# Recognition of a GntR-type protein by an antibody Fv

The target is an HTH gntR-type domain-containing protein from Actinocatenispora sera: MNPDVPLYAWEQIRELIRGRVDDGTYQGKLPAEVDLAAELGVARGTVRHALTDLVAAGVLVSVRGLGYFVARNRP

The starting antibody Fv is: VH: QVQLQESGPGLVKPSQTLSLTCTVSGYSNLDGAAWNWIRQHPGKGLEWIGYILPDGSTNYNPSLKSRVTISRDTSKNQFSLKLSSVTAADTAVYYCARTTQHGSYWGQGTLVTVSS VL: DVVMTQSPLSLPVTLGQPASISCRSSQSLDKSDDDDSLEWFQQRPGQSPRLLIYGVSNRASGVPDRFSGSGSGTDFTLKISRVEAEDVGVYYCYQIGELPPTFGQGTKLEIK

The predicted pose of the binder on its target:
């Protein structure tokens, strides 16, 4: 992959959300997927992809039916 | 594999505080899940008591909330239930449960009898 | 509180035959966030509850593929394609998404 290739939409959303975690905008429970999708002007699936990647990276924790939370021991 | 084990006195006198501990093994981080207490009355159904969320906040069943405290101790990998001012109506099997993105997983249960 | 109503409450089944358990909620469980907040549990005699299905239709690890879940809105179903002797017990539906989380009354499955 050429490093100059633009990020996919979900990757841009991921970086935006990670930035909000890093700067303390999100400290506990994140907004719902649908609310983030509406705020950011993207499909809910794009937000879910970004959030799921951040869960896999240990930045967030997902609890089914209860939403996404900032992980305390994030890298 | 994560395992949950309830512990505490099996017999509690009326008006005392019921105190239970759930010990979590095979898992090093209590803020990775929601941690529940649920009870099952003899011959009856299940009743959710409350949980502590990954961010440390708690929610309690409104029917019990003035009497319930749930807390966690990450240094011991434990979370606990205190139910104050118990009566015979609080006799039940008490379960701890772990809720993640893959659903809710239950401990073994411990019978607590409230009797003079 | 969201009331979860199961039917039937007693379910005698012949070995090898299918079984179906209904769970209805007093309000829709369809949410814009995590719209799959329903779980099914099995409690065998003398044992603690065991997760069968989470998120309406996902089988938990180690659960045989003869168990399946479906539904949306207010209507949810657990199906067992071929009942085995080990399936005897009480089955509960459980919703997490609305406070307080609530359970159905249970359905007792017996071999006739």
């Amino acid at each position: 992959m050429n490093p100059d290739v633009p990020l996919y939409a979900w990757e841009q959303i991921r970086e935006l959300i990670r930035g909000r975690v890093d700067d303390g905008t999100y400290q506990g429970k994140l907004p719902a997927e649908v609310d983030l999708a509406a705020e950011l002007g993207v499909a809910r699936g794009t937000v879910r992809h970004a959030l799921t990647d951040l869960v896999a990276a240990g930045v967030l924790v997902s609890v089914r039916g209860l939403g996404y939370f900032v992980a305390r021991n994030r890298p | 594999q994560v395992q949950l084990q309830e512990s505490g006195p099996g017999l509690v006198k009326p008006s005392q505080t019921l105190s239970l501990t759930c010990t979590v093994s095979g898992y090093s981080n209590l803020d990775g899940a929601a941690w529940n207490w649920i009870r099952q009355h003899p011959g009856k159904g299940l009743e959710w008591i409350g949980y502590i969320l990954p961010d440390g906040s708690t929610n309690y069943n409104p029917s019990l909330k003035s009497r319930v405290t749930i807390s966690r101790d990450t240094s011991k990998n434990q979370f606990s239930l205190k139910l104050s001012s118990v009566t015979a109506a609080d006799t039940a099997v008490y379960y701890c449960a772990r809720t993640t993105q893959h659903g809710s997983y239950w401990g073994q249960g411990t019978l607590v009898t409230v009797s003079s | 509180d969201v009331v979860m109503t199961q039917s039937p409450l007693s379910l005698p089944v012949t070995l090898g035959q299918p079984a179906s358990i209904s769970c209805r909620s007093s309000q829709s469980l369809d949410k814009s966030d995590d719209d799959d907040s329903l779980e099914w549990f099995q409690q065998r005699p003398g044992q603690s509850p065991r997760l069968l299905i989470y998120g309406v239709s996902n089988r938990a690890s180690g659960v045989p593929d003869r168990f399946s879940g479906s539904g949306s809105g207010t209507d949810f179903t657990l199906k067992i394609s071929r009942v085995e002797a080990e399936d005897v017990g009480v089955y509960y539906c459980y919703q997490i998404g609305e406070l307080p989380p609530t359970f159905g009354q249970g359905t007792k499955l017996e071999i006739k």

Binder residues carry H: for the heavy chain or L: for the light chain, while target residues have no prefix. Numbering is sequential along each chain and follows no antibody scheme. All structures and outcomes here are computed predictions, plausible but untested by experiment.

The site centres on a strand bearing Ser62 and Val63, which leads into a loop at Arg64 and Gly65. Val63, Leu66 and Phe69 offer a nonpolar surface, while Arg44, Arg64 and Arg72 supply positive charge. In the starting design, CDR-H2 covers the nonpolar surface, CDR-H3 pairs its backbone with Ser62 and Arg64, CDR-H1 meets Arg72, and CDR-L1 reaches from Arg64 to the helix bearing Arg44.

## Variant 1

H:N29S + H:T100Q + L:D34E is predicted to be very harmful. In the starting design, H:Asn29 grazes Asn73, H:Thr100 pairs backbones with Arg64, and L:Asp34 hydrogen-bonds to the Gly65 backbone. The variant has no reliable modelled pose. A longer glutamate may overshoot Gly65, but the three mutations cannot be judged separately.

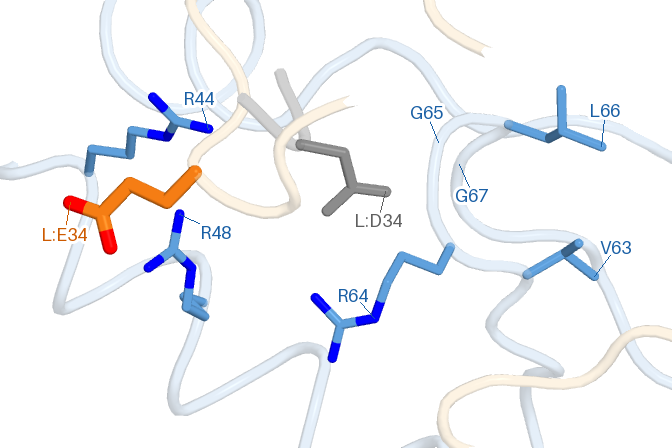
L:D34E laid onto the earlier pose near Arg64, Gly65 and Leu66, with the old side chain gray, the new one orange and target residues blue. Dashes in these pictures mark polar contacts in a single prediction; the text follows the consensus of the predictions, so the two can differ.

## Variant 2

H:P54I + H:T99L + L:D34G is also predicted to be very harmful, and the Fv cannot be placed with confidence. H:Pro54 normally rests on Val63 and Phe69, and H:Thr99 on Val63. Larger aliphatic groups may crowd this patch despite suiting its chemistry, while glycine removes the side chain that bonds to Gly65.

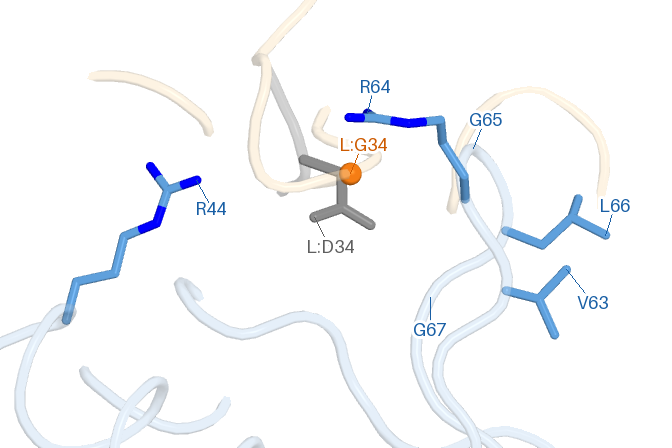
L:D34G beside the target's Arg64, Gly65 and Leu66.

## Variant 3

L:S37V is predicted to be harmless but brings no gain, so it is not kept. Serine and valine both only brush Gly65, which suggests that the hydroxyl contributes little at this edge of the interface.

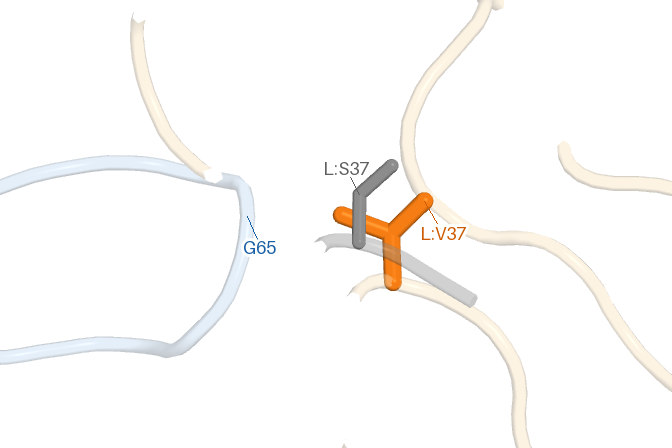
L:S37V next to the target's Gly65.

## Variant 4

On its own, H:T100P is predicted to be severely harmful. Threonine here shares a backbone hydrogen bond with Arg64, and with proline no dependable pose emerges. Proline lacks an amide hydrogen and restricts the main chain, either of which could prevent that pairing.

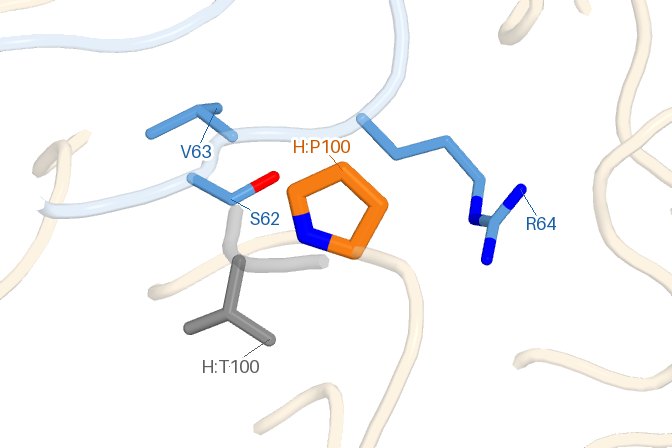
H:T100P laid onto the earlier pose beside Ser62, Val63 and Arg64.

## Variant 5

The combination H:P54I + L:D33M + L:D36Y is predicted to be very harmful. It replaces the proline on Val63 and Phe69, the aspartate bonded to the Glu33 backbone, and the aspartate that forms a salt bridge with Arg64. The resulting pose is uncertain. Any relief of repulsion between L:Asp33 and Glu33 appears to be outweighed.

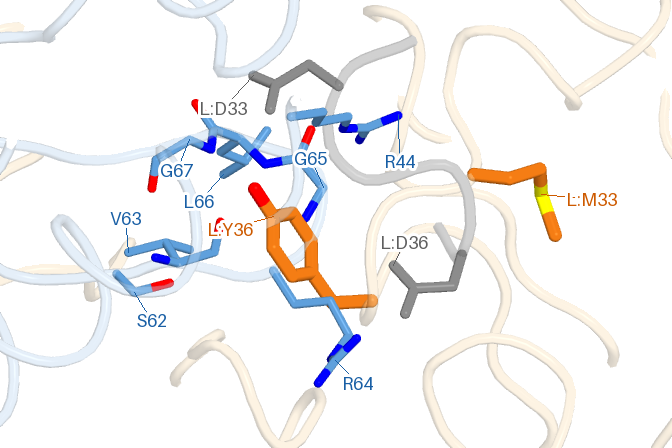
L:D33M + L:D36Y laid onto the earlier pose near Arg44, Arg64 and Gly65.

## Variant 6

H:D55Y alone is predicted to be strongly harmful. H:Asp55 lies against Gly28 and Phe69, whereas the tyrosine variant yields no trustworthy complex. An aromatic ring might seem a natural partner for Phe69, but this position probably needs a smaller group, a negative charge, or both.

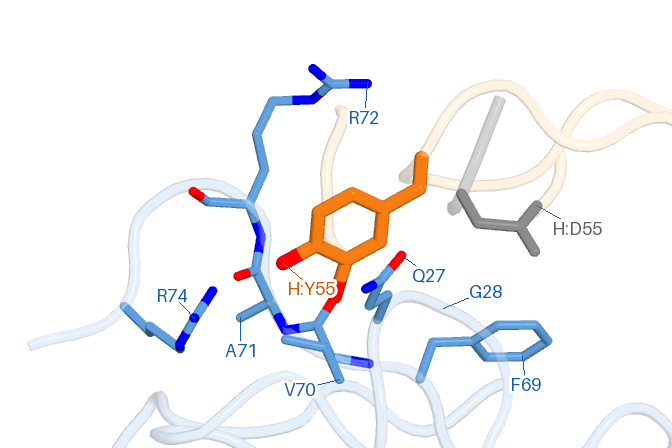
H:D55Y among the target's Gly28, Phe69, Arg72 and Arg74.

## Variant 7

Together, H:D31H + H:P54S + H:D55N + L:G97D are predicted to be very harmful, leaving the pose unresolved. The heavy chain gives up the acid paired with Arg72, the proline ring on Val63 and Phe69, and the charge beside Gly28. L:Gly97 only skims Gly65 beforehand. Poorer complementarity around Phe69 and Arg72 is a plausible cause.

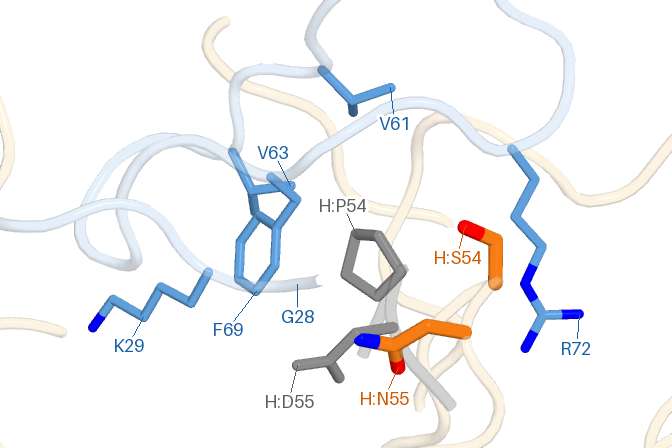
H:P54S + H:D55N laid onto the earlier pose near Val63, Phe69 and Arg72.

## Variant 8

H:D31E + H:L53D + H:S57D is predicted to be helpful and becomes the best design so far. H:Glu31 still touches Arg72 but forms no salt bridge with it. That role passes to H:Asp55, which also gains a hydrogen bond to the Lys29 backbone. H:Asp53 lies against Phe69 as leucine does, position H:57 still has no lasting contact, and L:Asp34 loses its bond to Gly65. Better anchoring of H:Asp55 may explain the gain, though no single mutation can be credited.

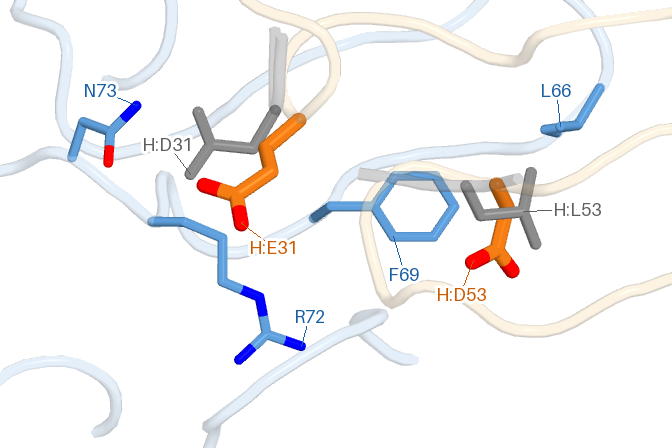
H:D31E + H:L53D with Leu66, Phe69, Arg72 and Asn73.

## Variant 9

Against this new background, H:G32R + H:P54V + L:D33G + L:Y54W is predicted to be very harmful. No convincing pose results. The mutations put a long cation near Val61, replace the proline on the nonpolar patch, and enlarge the ring against Arg64. They also remove L:Asp33, which by now forms a salt bridge with Arg44. Any of these could be responsible.

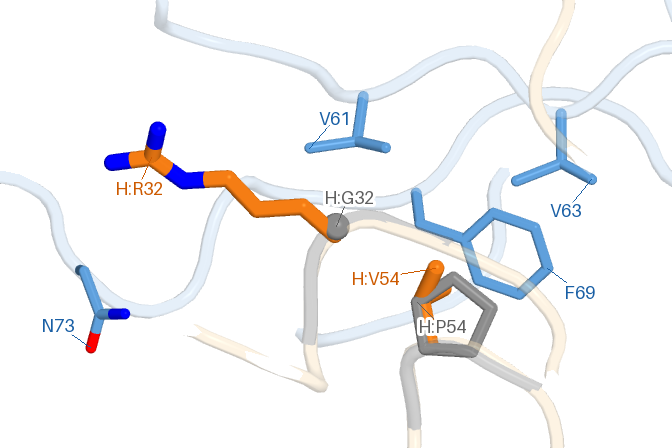
H:G32R + H:P54V laid onto the earlier pose near Val61, Val63 and Phe69.

## Variant 10

For H:D53L + H:T99W + H:T100W, the predicted effect is strongly harmful. H:Leu53 keeps the Phe69 contact, but H:Asp55 loses its bonds to Lys29 and Arg72. H:Trp99 meets Arg64 instead of Val63, and H:Trp100 bonds to Arg64 without the former pairing of backbones. New contacts with Ser62 and Arg64 do not compensate, perhaps because two indoles are too bulky for this stretch of CDR-H3.

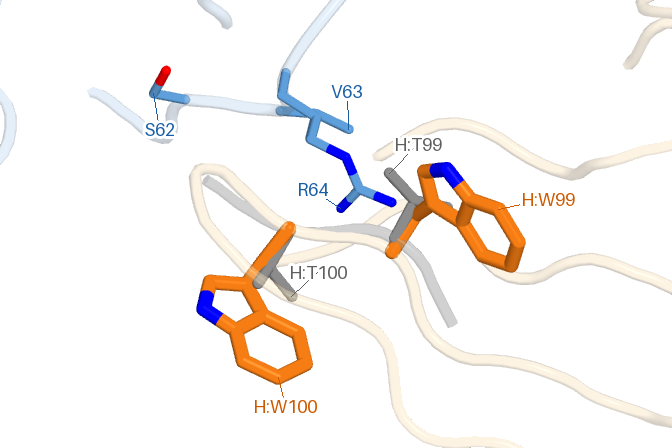
H:T99W + H:T100W beside Ser62, Val63 and Arg64.

## Variant 11

H:Y51T + H:T100G + L:Y54D is predicted to be very harmful. H:Thr51 scarcely reaches Leu66, which the tyrosine covers. H:Gly100 still bonds to Arg64, though no longer backbone to backbone, and H:Thr99 leaves Val63. Salt bridges do form, from L:Asp54 to Arg64 and from L:Asp35 to Arg48. They apparently cannot offset the lost nonpolar packing and a possibly looser loop.

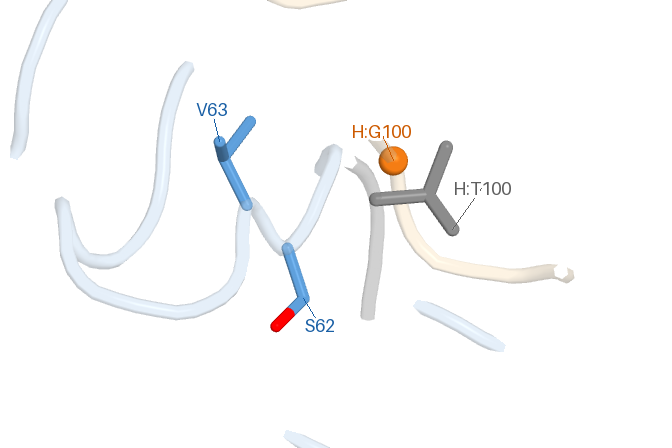
H:T100G alongside Ser62 and Val63.

## Variant 12

The single mutation H:S104E is predicted to be helpful and is carried forward. Serine has no stable contact with the target, whereas glutamate forms a salt bridge with Arg64. CDR-H3 also exchanges its backbone-to-backbone bonds for others: the H:Thr100 main chain bonds to the Arg64 side chain, and H:Gln101 bonds to Ser62 and the Arg64 backbone. Glutamate's reach and charge probably drive the gain, and the original pairing seems replaceable.

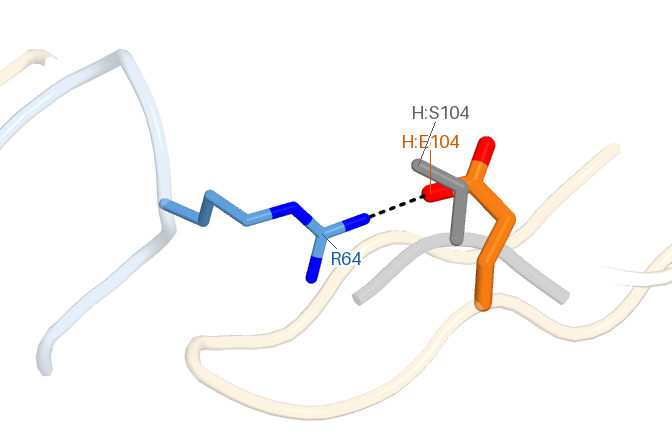
H:S104E with the target's Arg64.

## Variant 13

Relative to the best design so far, H:Q101T + L:S32H + L:E39L is predicted to be very harmful. The shorter H:Thr101 lacks glutamine's side-chain bonds to Ser62 and Arg64. L:His32 touches Val34 in place of a backbone bond to Arg44. Leucine abolishes the salt bridge between L:Glu39 and Arg64, and the one from H:Glu104 disappears too. Stripping Arg64 of its partners is the likeliest cost.

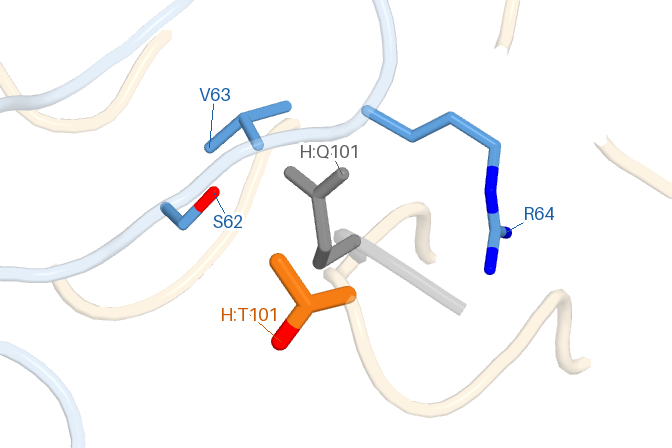
H:Q101T beside Ser62, Val63 and Arg64.

## Variant 14

H:D53N + H:T99K + H:Q101R is predicted to be severely harmful, and the pose shifts. H:Lys99 retains contact with Val63 but brings positive charge close to Arg64. H:Arg101 pairs backbones with Ser62 and loses glutamine's hold on Arg64. H:Asn53 stays on Phe69, while the salt bridge from H:Asp55 to Arg72 breaks. Each mutation makes the binder more positive, which probably suits this basic surface poorly.

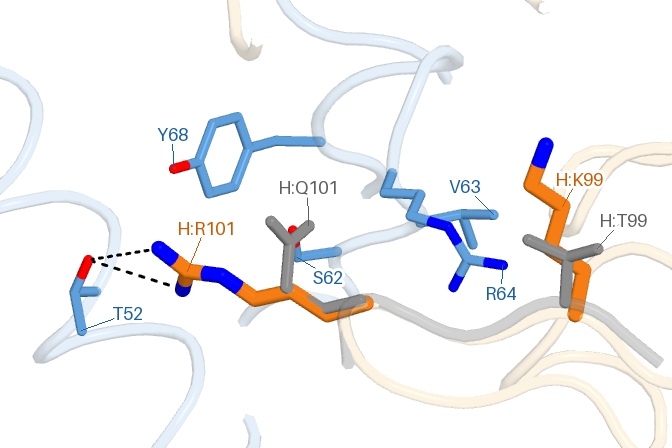
H:T99K + H:Q101R near Ser62, Val63, Arg64 and Tyr68.

## Variant 15

A very harmful effect is predicted for H:D53Y + H:E104Y + L:D33L + L:I96V. Beforehand, H:Asp53 touches Phe69, the L:Asp33 backbone bonds to Arg44, and H:Glu104 and L:Ile96 both engage Arg64. The variant's pose is too uncertain to read. Removing three acids, including the glutamate that helps in variant 12, is a reasonable explanation.

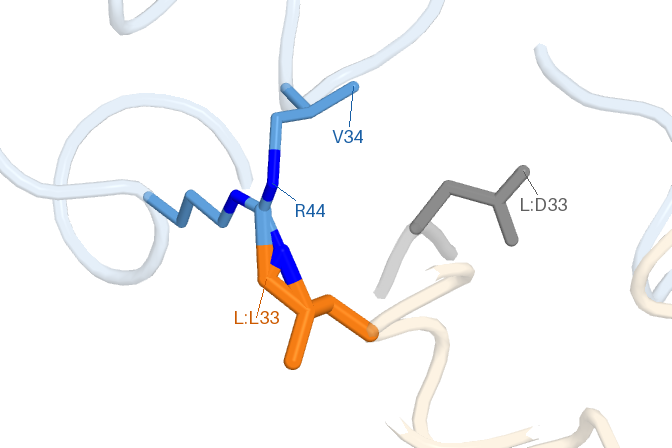
L:D33L with the target's Val34 and Arg44.

## Variant 16

H:L30V is predicted to be harmful, though less severely than the preceding variant. Neither leucine nor valine makes lasting contact with the target. Elsewhere, H:Gln101 gains a backbone bond with Ser62 and stops resting against Arg64. These contacts do not clearly explain the result, although leucine may help support the heavy-chain loops.

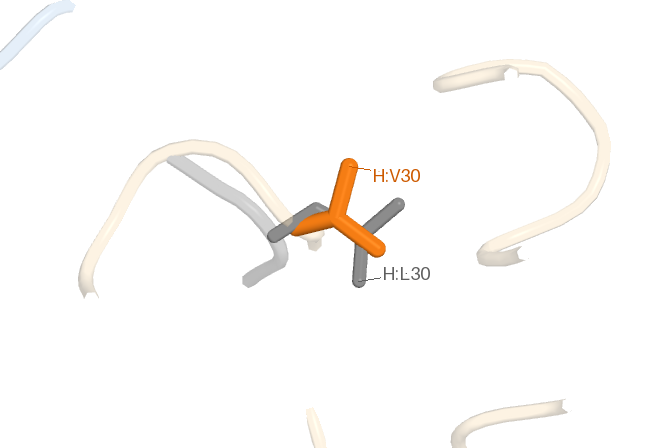
H:L30V, with no target residue near enough to be drawn.

## Variant 17

H:G32A + H:D53Y + L:K31R is predicted to be strongly harmful. H:Ala32 and L:Arg31 only graze Val61 and Gly65, respectively, while H:Tyr53 extends from Phe69 onto Leu66. The Arg72 salt bridge moves from H:Asp55 to H:Glu31, and H:Gln101 and L:Glu39 lose some contact with Arg64. The added packing may come at the expense of better-placed polar interactions.

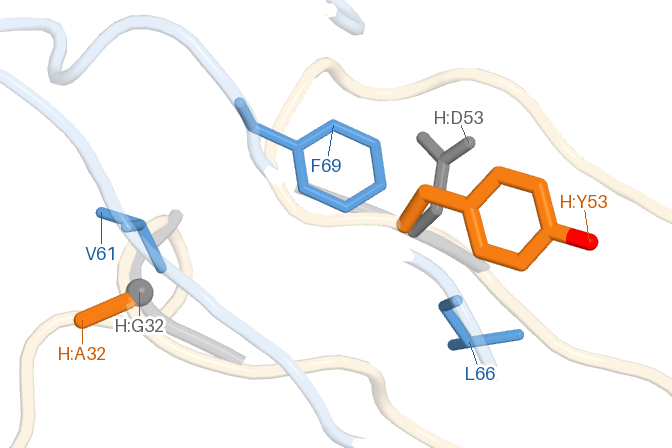
H:G32A + H:D53Y near Val61, Leu66 and Phe69.

## Variant 18

H:W35N + H:G103D + L:S32D + L:S37T is predicted to be helpful, and all four mutations are kept. H:Asp103 and L:Asp32 preserve their predecessors' backbone bonds to Arg64 and Arg44, respectively. Positions H:35 and L:37 have no persistent target contact before or after. H:Thr99 now rests on Arg64, and the H:Gln101 main chain releases it. These small changes do not account for the gain, but extra negative charge near the arginines could.

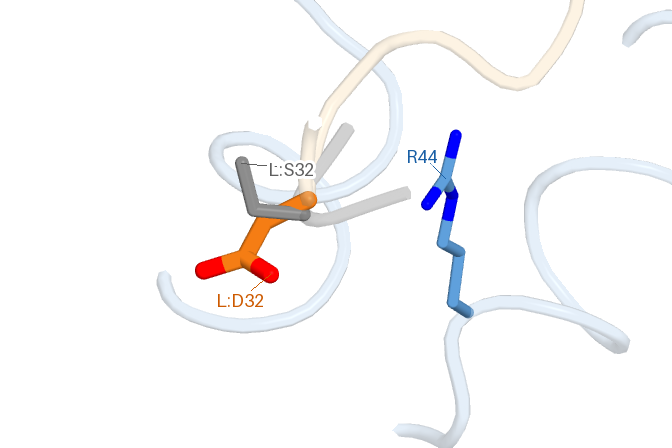
L:S32D beside the target's Arg44.

## The resulting design

Variant 18 is the best overall and is predicted to be far better than the start. It accumulates H:D31E + H:W35N + H:L53D + H:S57D + H:G103D + H:S104E + L:S32D + L:S37T.

Its sequence is: VH: QVQLQESGPGLVKPSQTLSLTCTVSGYSNLEGAANNWIRQHPGKGLEWIGYIDPDGDTNYNPSLKSRVTISRDTSKNQFSLKLSSVTAADTAVYYCARTTQHDEYWGQGTLVTVSS VL: DVVMTQSPLSLPVTLGQPASISCRSSQSLDKDDDDDTLEWFQQRPGQSPRLLIYGVSNRASGVPDRFSGSGSGTDFTLKISRVEAEDVGVYYCYQIGELPPTFGQGTKLEIK

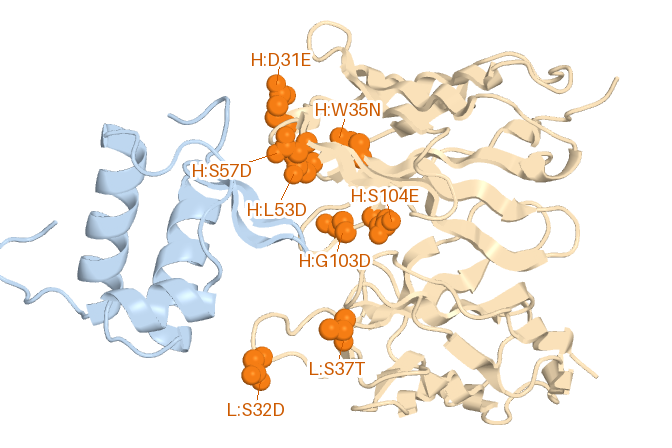
The whole final complex, with the target pale blue, the binder pale orange and side chains that differ from the start as orange spheres.

## What this target wants from a binder

The predictions favor an acidic binder built around Arg64. H:Glu104 and L:Glu39 supply its salt bridges, and the backbones of H:Thr100 and H:Asp103 hydrogen-bond to it. H:Thr99, L:Asp36, L:Tyr54 and L:Ile96 pack around it, while the long, neutral amide of H:Gln101 links its backbone with Ser62. Of the retained mutations, only H:S104E is shown to help on its own.

Acids are also favored at the outlying arginines, with H:Asp55 and H:Glu31 at Arg72, L:Asp35 at Arg48 and L:Asp32 near Arg44. On the nonpolar patch, the preferred arrangement is an aromatic H:Tyr51 on Leu66 and a compact H:Pro54 on Val63 and Phe69, with H:Asp53 alongside. The evidence for these three positions comes only from combined mutations.

The predictions argue most directly against proline at H:100, tyrosine at H:55 and shortening H:Leu30 to valine. Less directly, they discourage bulky or cationic residues at H:99 to H:101 and the removal of acids around Arg64. Every helpful variant adds negative charge, yet variant 11 does so too and fares badly, so added charge appears to pay only when the nonpolar packing and the fit of CDR-H3 are largely preserved.